# Mutating a minibinder against a gamma-glutamylcyclotransferase AIG2-like protein

The target was a gamma-glutamylcyclotransferase AIG2-like domain-containing protein from Bacillota.

Target sequence: MKKYYIAYGSNLNLEQMKMRCPDSKLIGTGMLNNYQLLFRSNNRHNAVATVEPCLGEKVPVGIFEISERDEKYLDIYEGFPNLYTKKHMTIHSQNIKDEAMVYVMNDGFDYGIPSQYYLNIIRQGYKDCHLDMKYLDNAVKEISEIVEEMEIKEKYPLGYKDIRP

Starting minibinder: DDIEELIALIVLLALYLFIDDDDEYTVDVQSQVTRPGDDPWLGIVITVHMRDGTTRTIRIRVFRRGIRMTLYDHDGYYVRARSIPL

All structures and binding outcomes described here were computed, not measured.

## Mutant 1: T70V

The predicted effect of T70V on binding, judged against the starting design, was a large improvement. Thr70, on the binder's fourth strand, had hydrogen-bonded to the target's helical Glu142, which valine only grazed. The contacts did not explain the gain, though valine's strong preference for strands may have helped. This mutant became the working design.

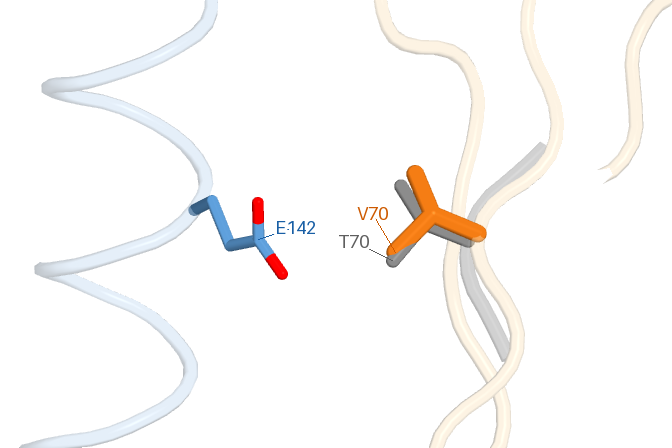
T70V beside target Glu142, with the old side chain in gray, the new one in orange and the target residue in blue. Here and below, any dashes link polar atoms that lie close in one sampled model; some don't hold up in repeat predictions, and the text doesn't count them.

## Mutant 2: V70E

In the V70E mutant, predicted binding was far weaker than in the working design. Val70 had sat at the edge of target Glu142, and with glutamate there the binder could not be placed reliably. Repulsion between the two carboxylates was a plausible cause. Val70 stayed.

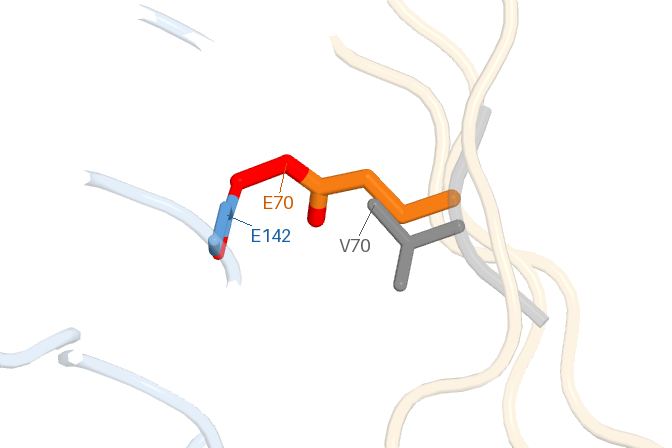
V70E, shown with target Glu142.

## Mutant 3: G43V

G43V gave what was predicted to be a far poorer binder than the working design. Gly43, on the binder's second strand, had lightly touched target Leu55, while the valine mutant yielded no trustworthy complex. A branched side chain may have fitted badly where glycine had needed almost no room. The mutation was dropped.

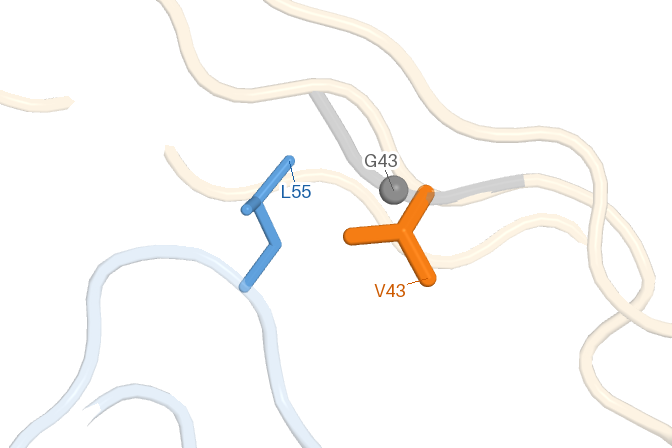
G43V, shown with target Leu55.

## Mutant 4: G76L and Y78F

The computed effect of G76L with Y78F was a large reduction in binding relative to the working design. Both binder loop positions kept their backbone hydrogen bonds to target Asn138. Phe78 still lay against the target helix but lacked the hydroxyl that had bonded to its Glu145, and binder Gln32 lost its packing against target Leu55. The missing hydroxyl or strain from replacing a loop glycine could have been responsible. Neither mutation was kept.

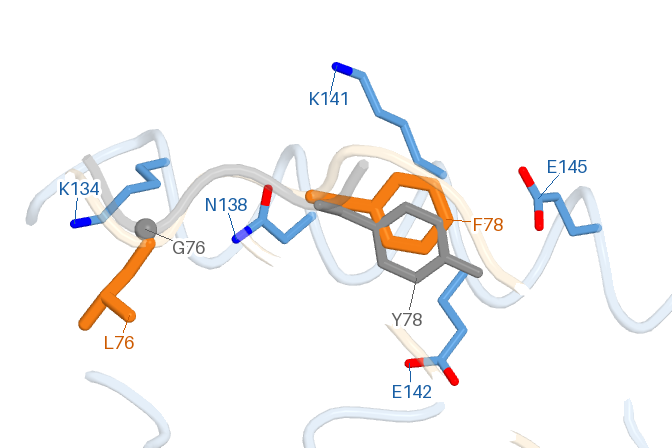
Y78F and G76L, shown with target Lys134, Asn138, Lys141, Glu142 and Glu145.

## Mutant 5: Y77N

With Y77N, modelled binding was weaker than in the working design. In the binder's loop, Tyr77 had rested against target Lys134, whereas asparagine only brushed that residue and target Asn138. An aromatic ring can cover the hydrocarbon stem of a lysine, and the small amide probably offered too little surface. Tyr77 was retained.

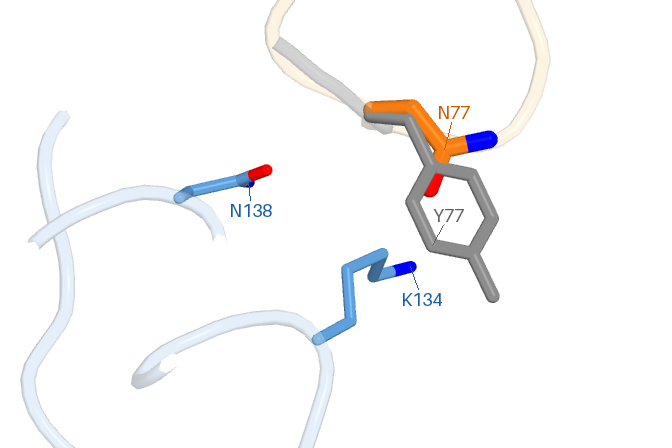
Y77N, shown with target Lys134 and Asn138.

## Mutant 6: R68K

R68K was predicted to make a much poorer binder than the working design. From the binder's fourth strand, Arg68 had formed salt bridges with target Glu142, Glu145 and Glu149 and leaned on Ile146. Lysine kept only a faint contact with Ile146. Positive charge alone seemed insufficient, perhaps because arginine's longer reach and broad guanidinium group can engage several carboxylates at once. Arg68 stayed.

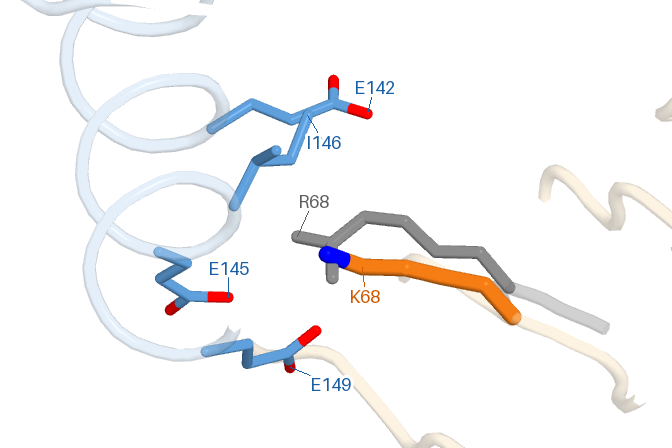
R68K, shown with target Glu142, Glu145, Ile146 and Glu149.

## Mutant 7: Q30K and Y72K

Judged against the working design, the predicted effect of Q30K with Y72K was an improvement in binding. Position 30, on the binder's first strand, only skimmed target Leu55 before and after. On the fourth strand, Lys72 replaced tyrosine's hydrogen bond to target Glu57 with a salt bridge. That charge pairing was the likelier source of the gain, although this mutant could not separate the two mutations. Both entered the working design.

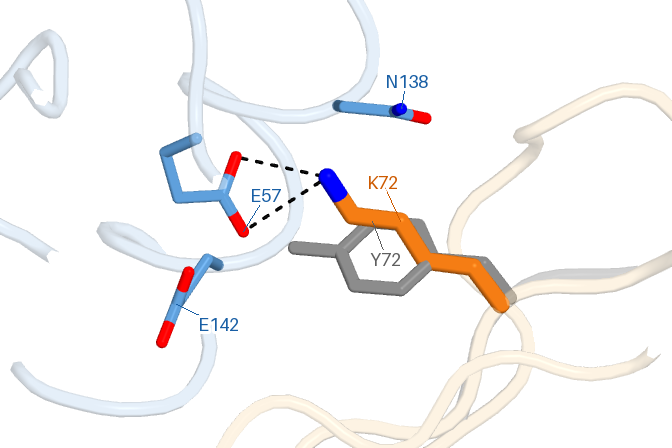
Y72K, shown with target Glu57, Asn138 and Glu142.

## Mutant 8: K72M and Y77F

In the mutant carrying K72M and Y77F, computed binding was far weaker than in the working design. Binder Phe77 preserved the packing against target Lys134, but uncharged Met72 lost the salt bridge to target Glu57. Elsewhere, binder Arg61 switched its salt bridge from target Glu142 to Glu52, and binder Arg68 lost its bridge to target Glu145 while gaining packing against Glu142. Disturbed charge pairing may have caused the decline, and both mutations were discarded.

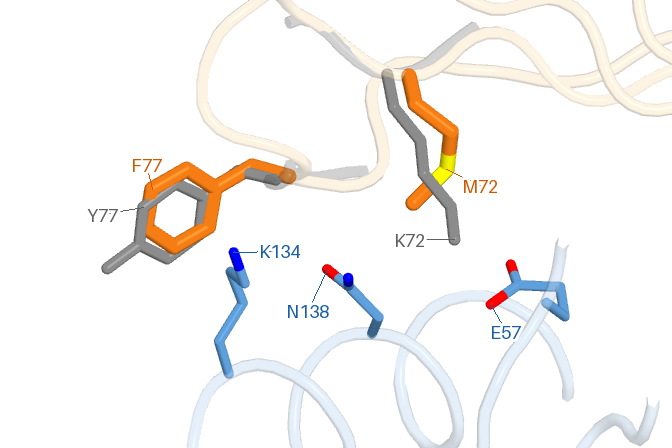
Y77F and K72M, shown with target Glu57, Lys134 and Asn138.

## Mutant 9: R61K and D75N

R61K with D75N gave a better predicted binder than the working design. On the binder's third strand, Lys61 kept arginine's hydrogen bond to target Gln36 and its packing against Cys54, but gave up a salt bridge to Glu142. In the binder's loop, Asn75 kept the backbone hydrogen bond to target Lys134. These contacts offered no clear reason for the gain, though removing a negative charge may have suited this glutamate-rich site. Both mutations were carried forward.

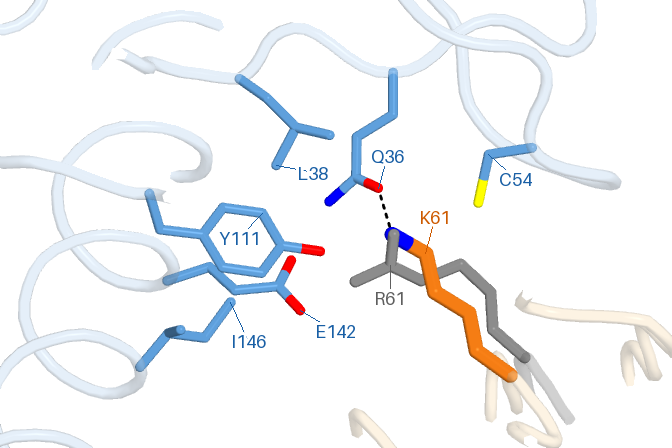
R61K, shown with target Gln36, Leu38, Cys54, Tyr111, Glu142 and Ile146.

## Mutant 10: V45M and Y78D

The modelled effect of V45M with Y78D was a large loss of binding against the working design. Met45, on the binder's second strand, extended valine's contact with target Leu55 to Gly56. Binder Asp78, however, lost most of tyrosine's contacts along the target helix and brought a negative charge near target Glu57 and Glu142.

The binder shifted, gaining a salt bridge from its Arg35 to target Asp107 but losing the backbone hydrogen bonds made by its Asn75 and Gly76. Repulsion and lost packing at position 78 seemed the likeliest causes, although V45M was not tested alone. Neither was kept.

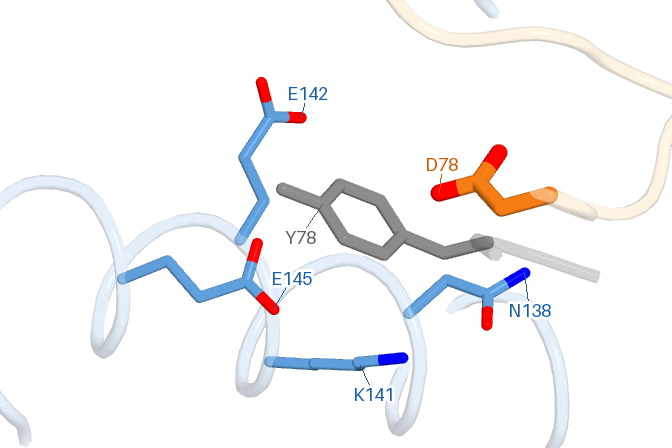
Y78D, shown with target Asn138, Lys141, Glu142 and Glu145.

## Mutant 11: K30A

In the K30A mutant, predicted binding was about as strong as in the working design. Alanine, like lysine, made only glancing contact with target Leu55. The lysine side chain thus appeared dispensable, which pointed to Y72K as the useful half of mutant 7. The working design kept Lys30.

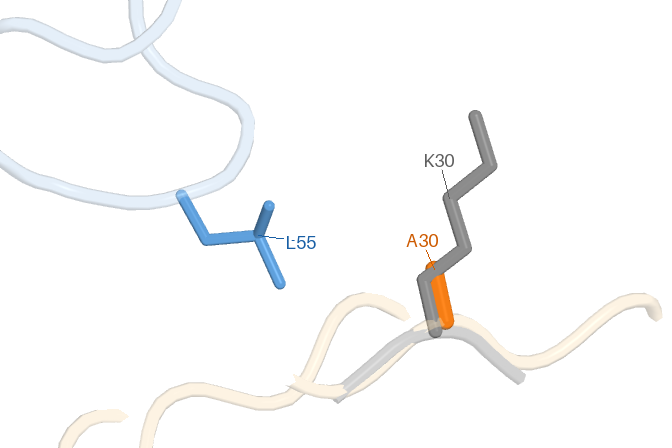
K30A, shown with target Leu55.

## Mutant 12: K61S and F63Y

K61S with F63Y was predicted to give a poorer binder than the working design. On the binder's third strand, Ser61 lost the hydrogen bond to target Gln36 and most of the contact with Cys54, probably because it was too short. Binder Tyr63 just reached target Tyr111, where phenylalanine had made no lasting contact. Binder Arg68 also lost its salt bridge to target Glu145. The separate effects remained unknown, and the pair was dropped.

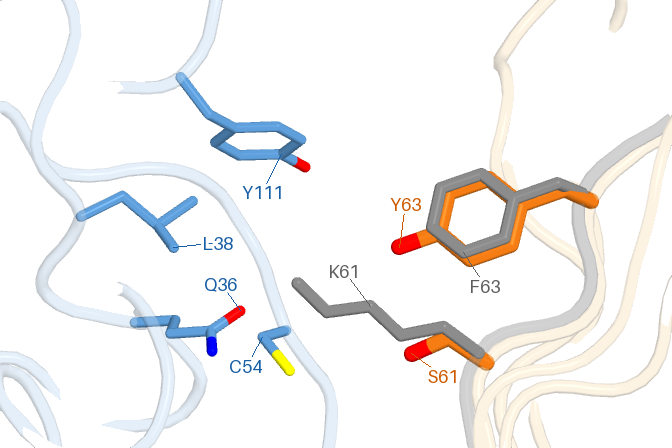
K61S and F63Y, shown with target Gln36, Leu38, Cys54 and Tyr111.

## Mutant 13: G43Q and R68M

Relative to the working design, the computed effect of G43Q with R68M was a large reduction in binding. Binder Gln43 gained packing against target Cys54 and Leu55 and a hydrogen bond to the Leu55 backbone, so this position could hold a side chain. Binder Met68 still lay against target Ile146 but could not form arginine's salt bridges. Binder Tyr78 also lost contacts with target Lys141 and Glu145, as did binder Ser83 with target Glu149. In keeping with R68K, losing arginine probably outweighed any gain. Neither mutation was adopted.

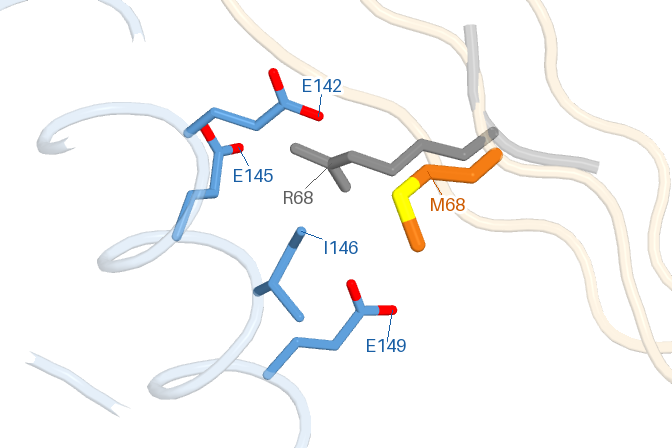
R68M, shown with target Glu142, Glu145, Ile146 and Glu149.

## Mutant 14: N75L and Y78K

With N75L and Y78K, modelled binding was far weaker than in the working design. In the binder's loop, Asn75 had made a backbone hydrogen bond to target Lys134, and Tyr78 had covered the target helix from Asn138 to Glu145. The mutant gave no dependable bound structure, so loss of the aromatic ring could only be suspected as the cause. Both mutations were set aside.

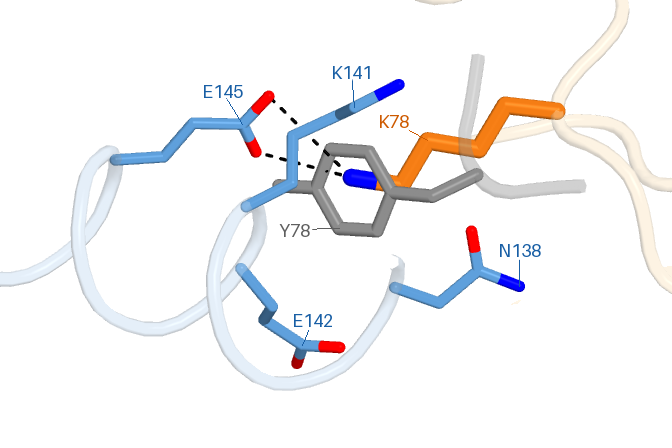
Y78K, shown with target Asn138, Lys141, Glu142 and Glu145.

## Mutant 15: K72L

K72L made a poorer predicted binder than the working design. Leucine traded the salt bridge with target Glu57 for faint contacts with Glu57 and Asn138. Together with the tyrosine and methionine versions, this single mutation suggested that positive charge was valuable at binder position 72. Lys72 stayed.

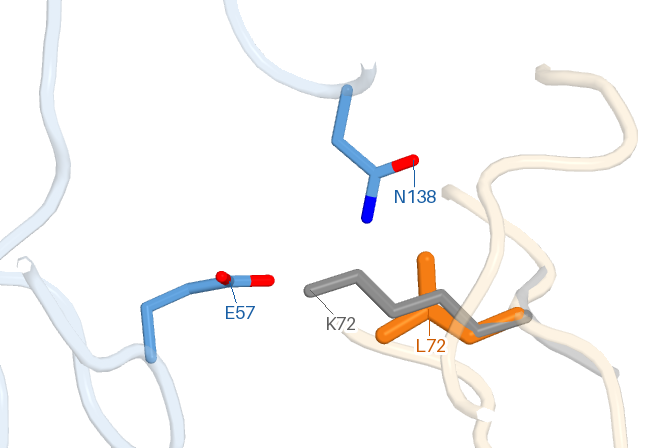
K72L, shown with target Glu57 and Asn138.

## Mutant 16: T34G and Y78F

The predicted effect of T34G with Y78F on binding was about neutral against the working design. Binder loop position 34 had no persistent target contact with either residue. Binder Phe78 lost the hydrogen bonds to target Glu145 and Lys141 but kept its helix packing, and binder Val70 settled against target Glu142. Unless T34G compensated, the ring mattered more than its hydroxyl, making G76L the stronger suspect in mutant 4. The working design was unchanged.

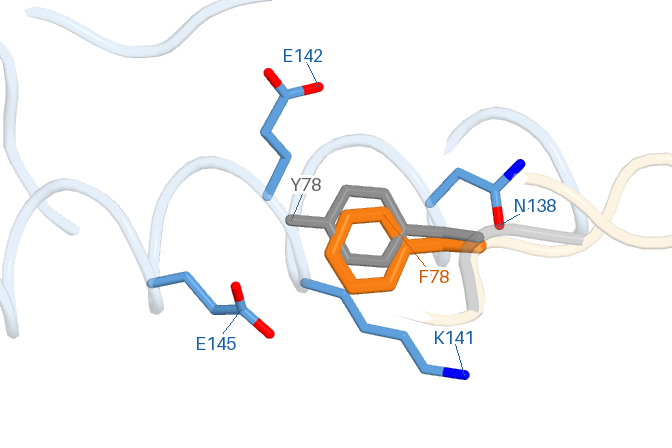
Y78F, shown with target Asn138, Lys141, Glu142 and Glu145.

## Mutant 17: D28Q

In the D28Q mutant, computed binding was about as strong as in the working design. Neither side chain at this first-strand position engaged the target, so the lost charge was probably too distant to matter. Asp28 was retained.

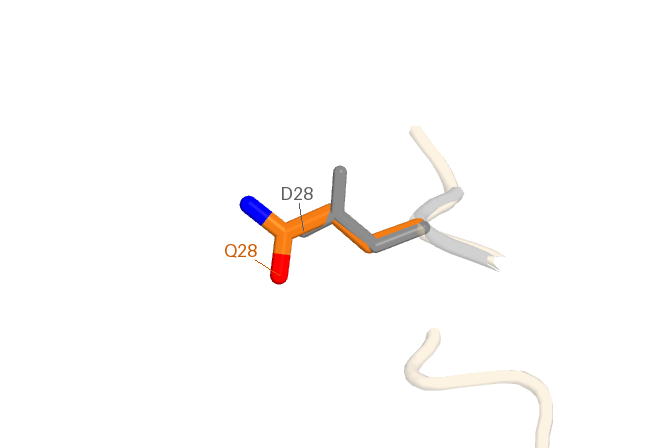
D28Q, with no target residue near enough to be drawn.

## The final design

The best design was mutant 9, which carried Q30K, R61K, T70V, Y72K and D75N. It was predicted to bind far better than the starting design, and its interface was modelled with confidence.

Final sequence: DDIEELIALIVLLALYLFIDDDDEYTVDVKSQVTRPGDDPWLGIVITVHMRDGTTRTIRIKVFRRGIRMVLKDHNGYYVRARSIPL

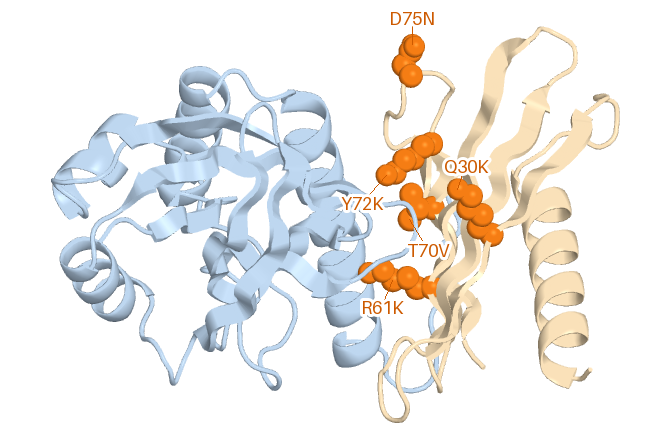
The final complex, with the target in pale blue, the binder in pale orange and the side chains that differ from the start as orange spheres.

## What this target wants from a binder

Along the target's helix, the predictions favored arginine at binder position 68, paired with target Glu142, Glu145 and Glu149. They also favored aromatic rings at binder position 78, over target Asn138 to Glu145, and at 77, against target Lys134. The backbone of the same binder loop hydrogen-bonded to the target, and glycine appeared the safer choice at 76. At binder position 70, valine did far better than threonine or glutamate.

Across the rest of the site, the predictions favored lysine at binder position 72, opposite target Glu57, and probably a long hydrogen-bond donor at 61, reaching target Gln36. Binder Arg59, which bridged target Glu57 and Glu142 in the final model, was never varied.

The changes to avoid, by these predictions, were replacing binder Arg68, removing the charge at 72 and putting valine at 43. Stripping the ring from 77 or 78 and placing acidic side chains at 70 or 78, beside the target's glutamates, also went with weaker predicted binding.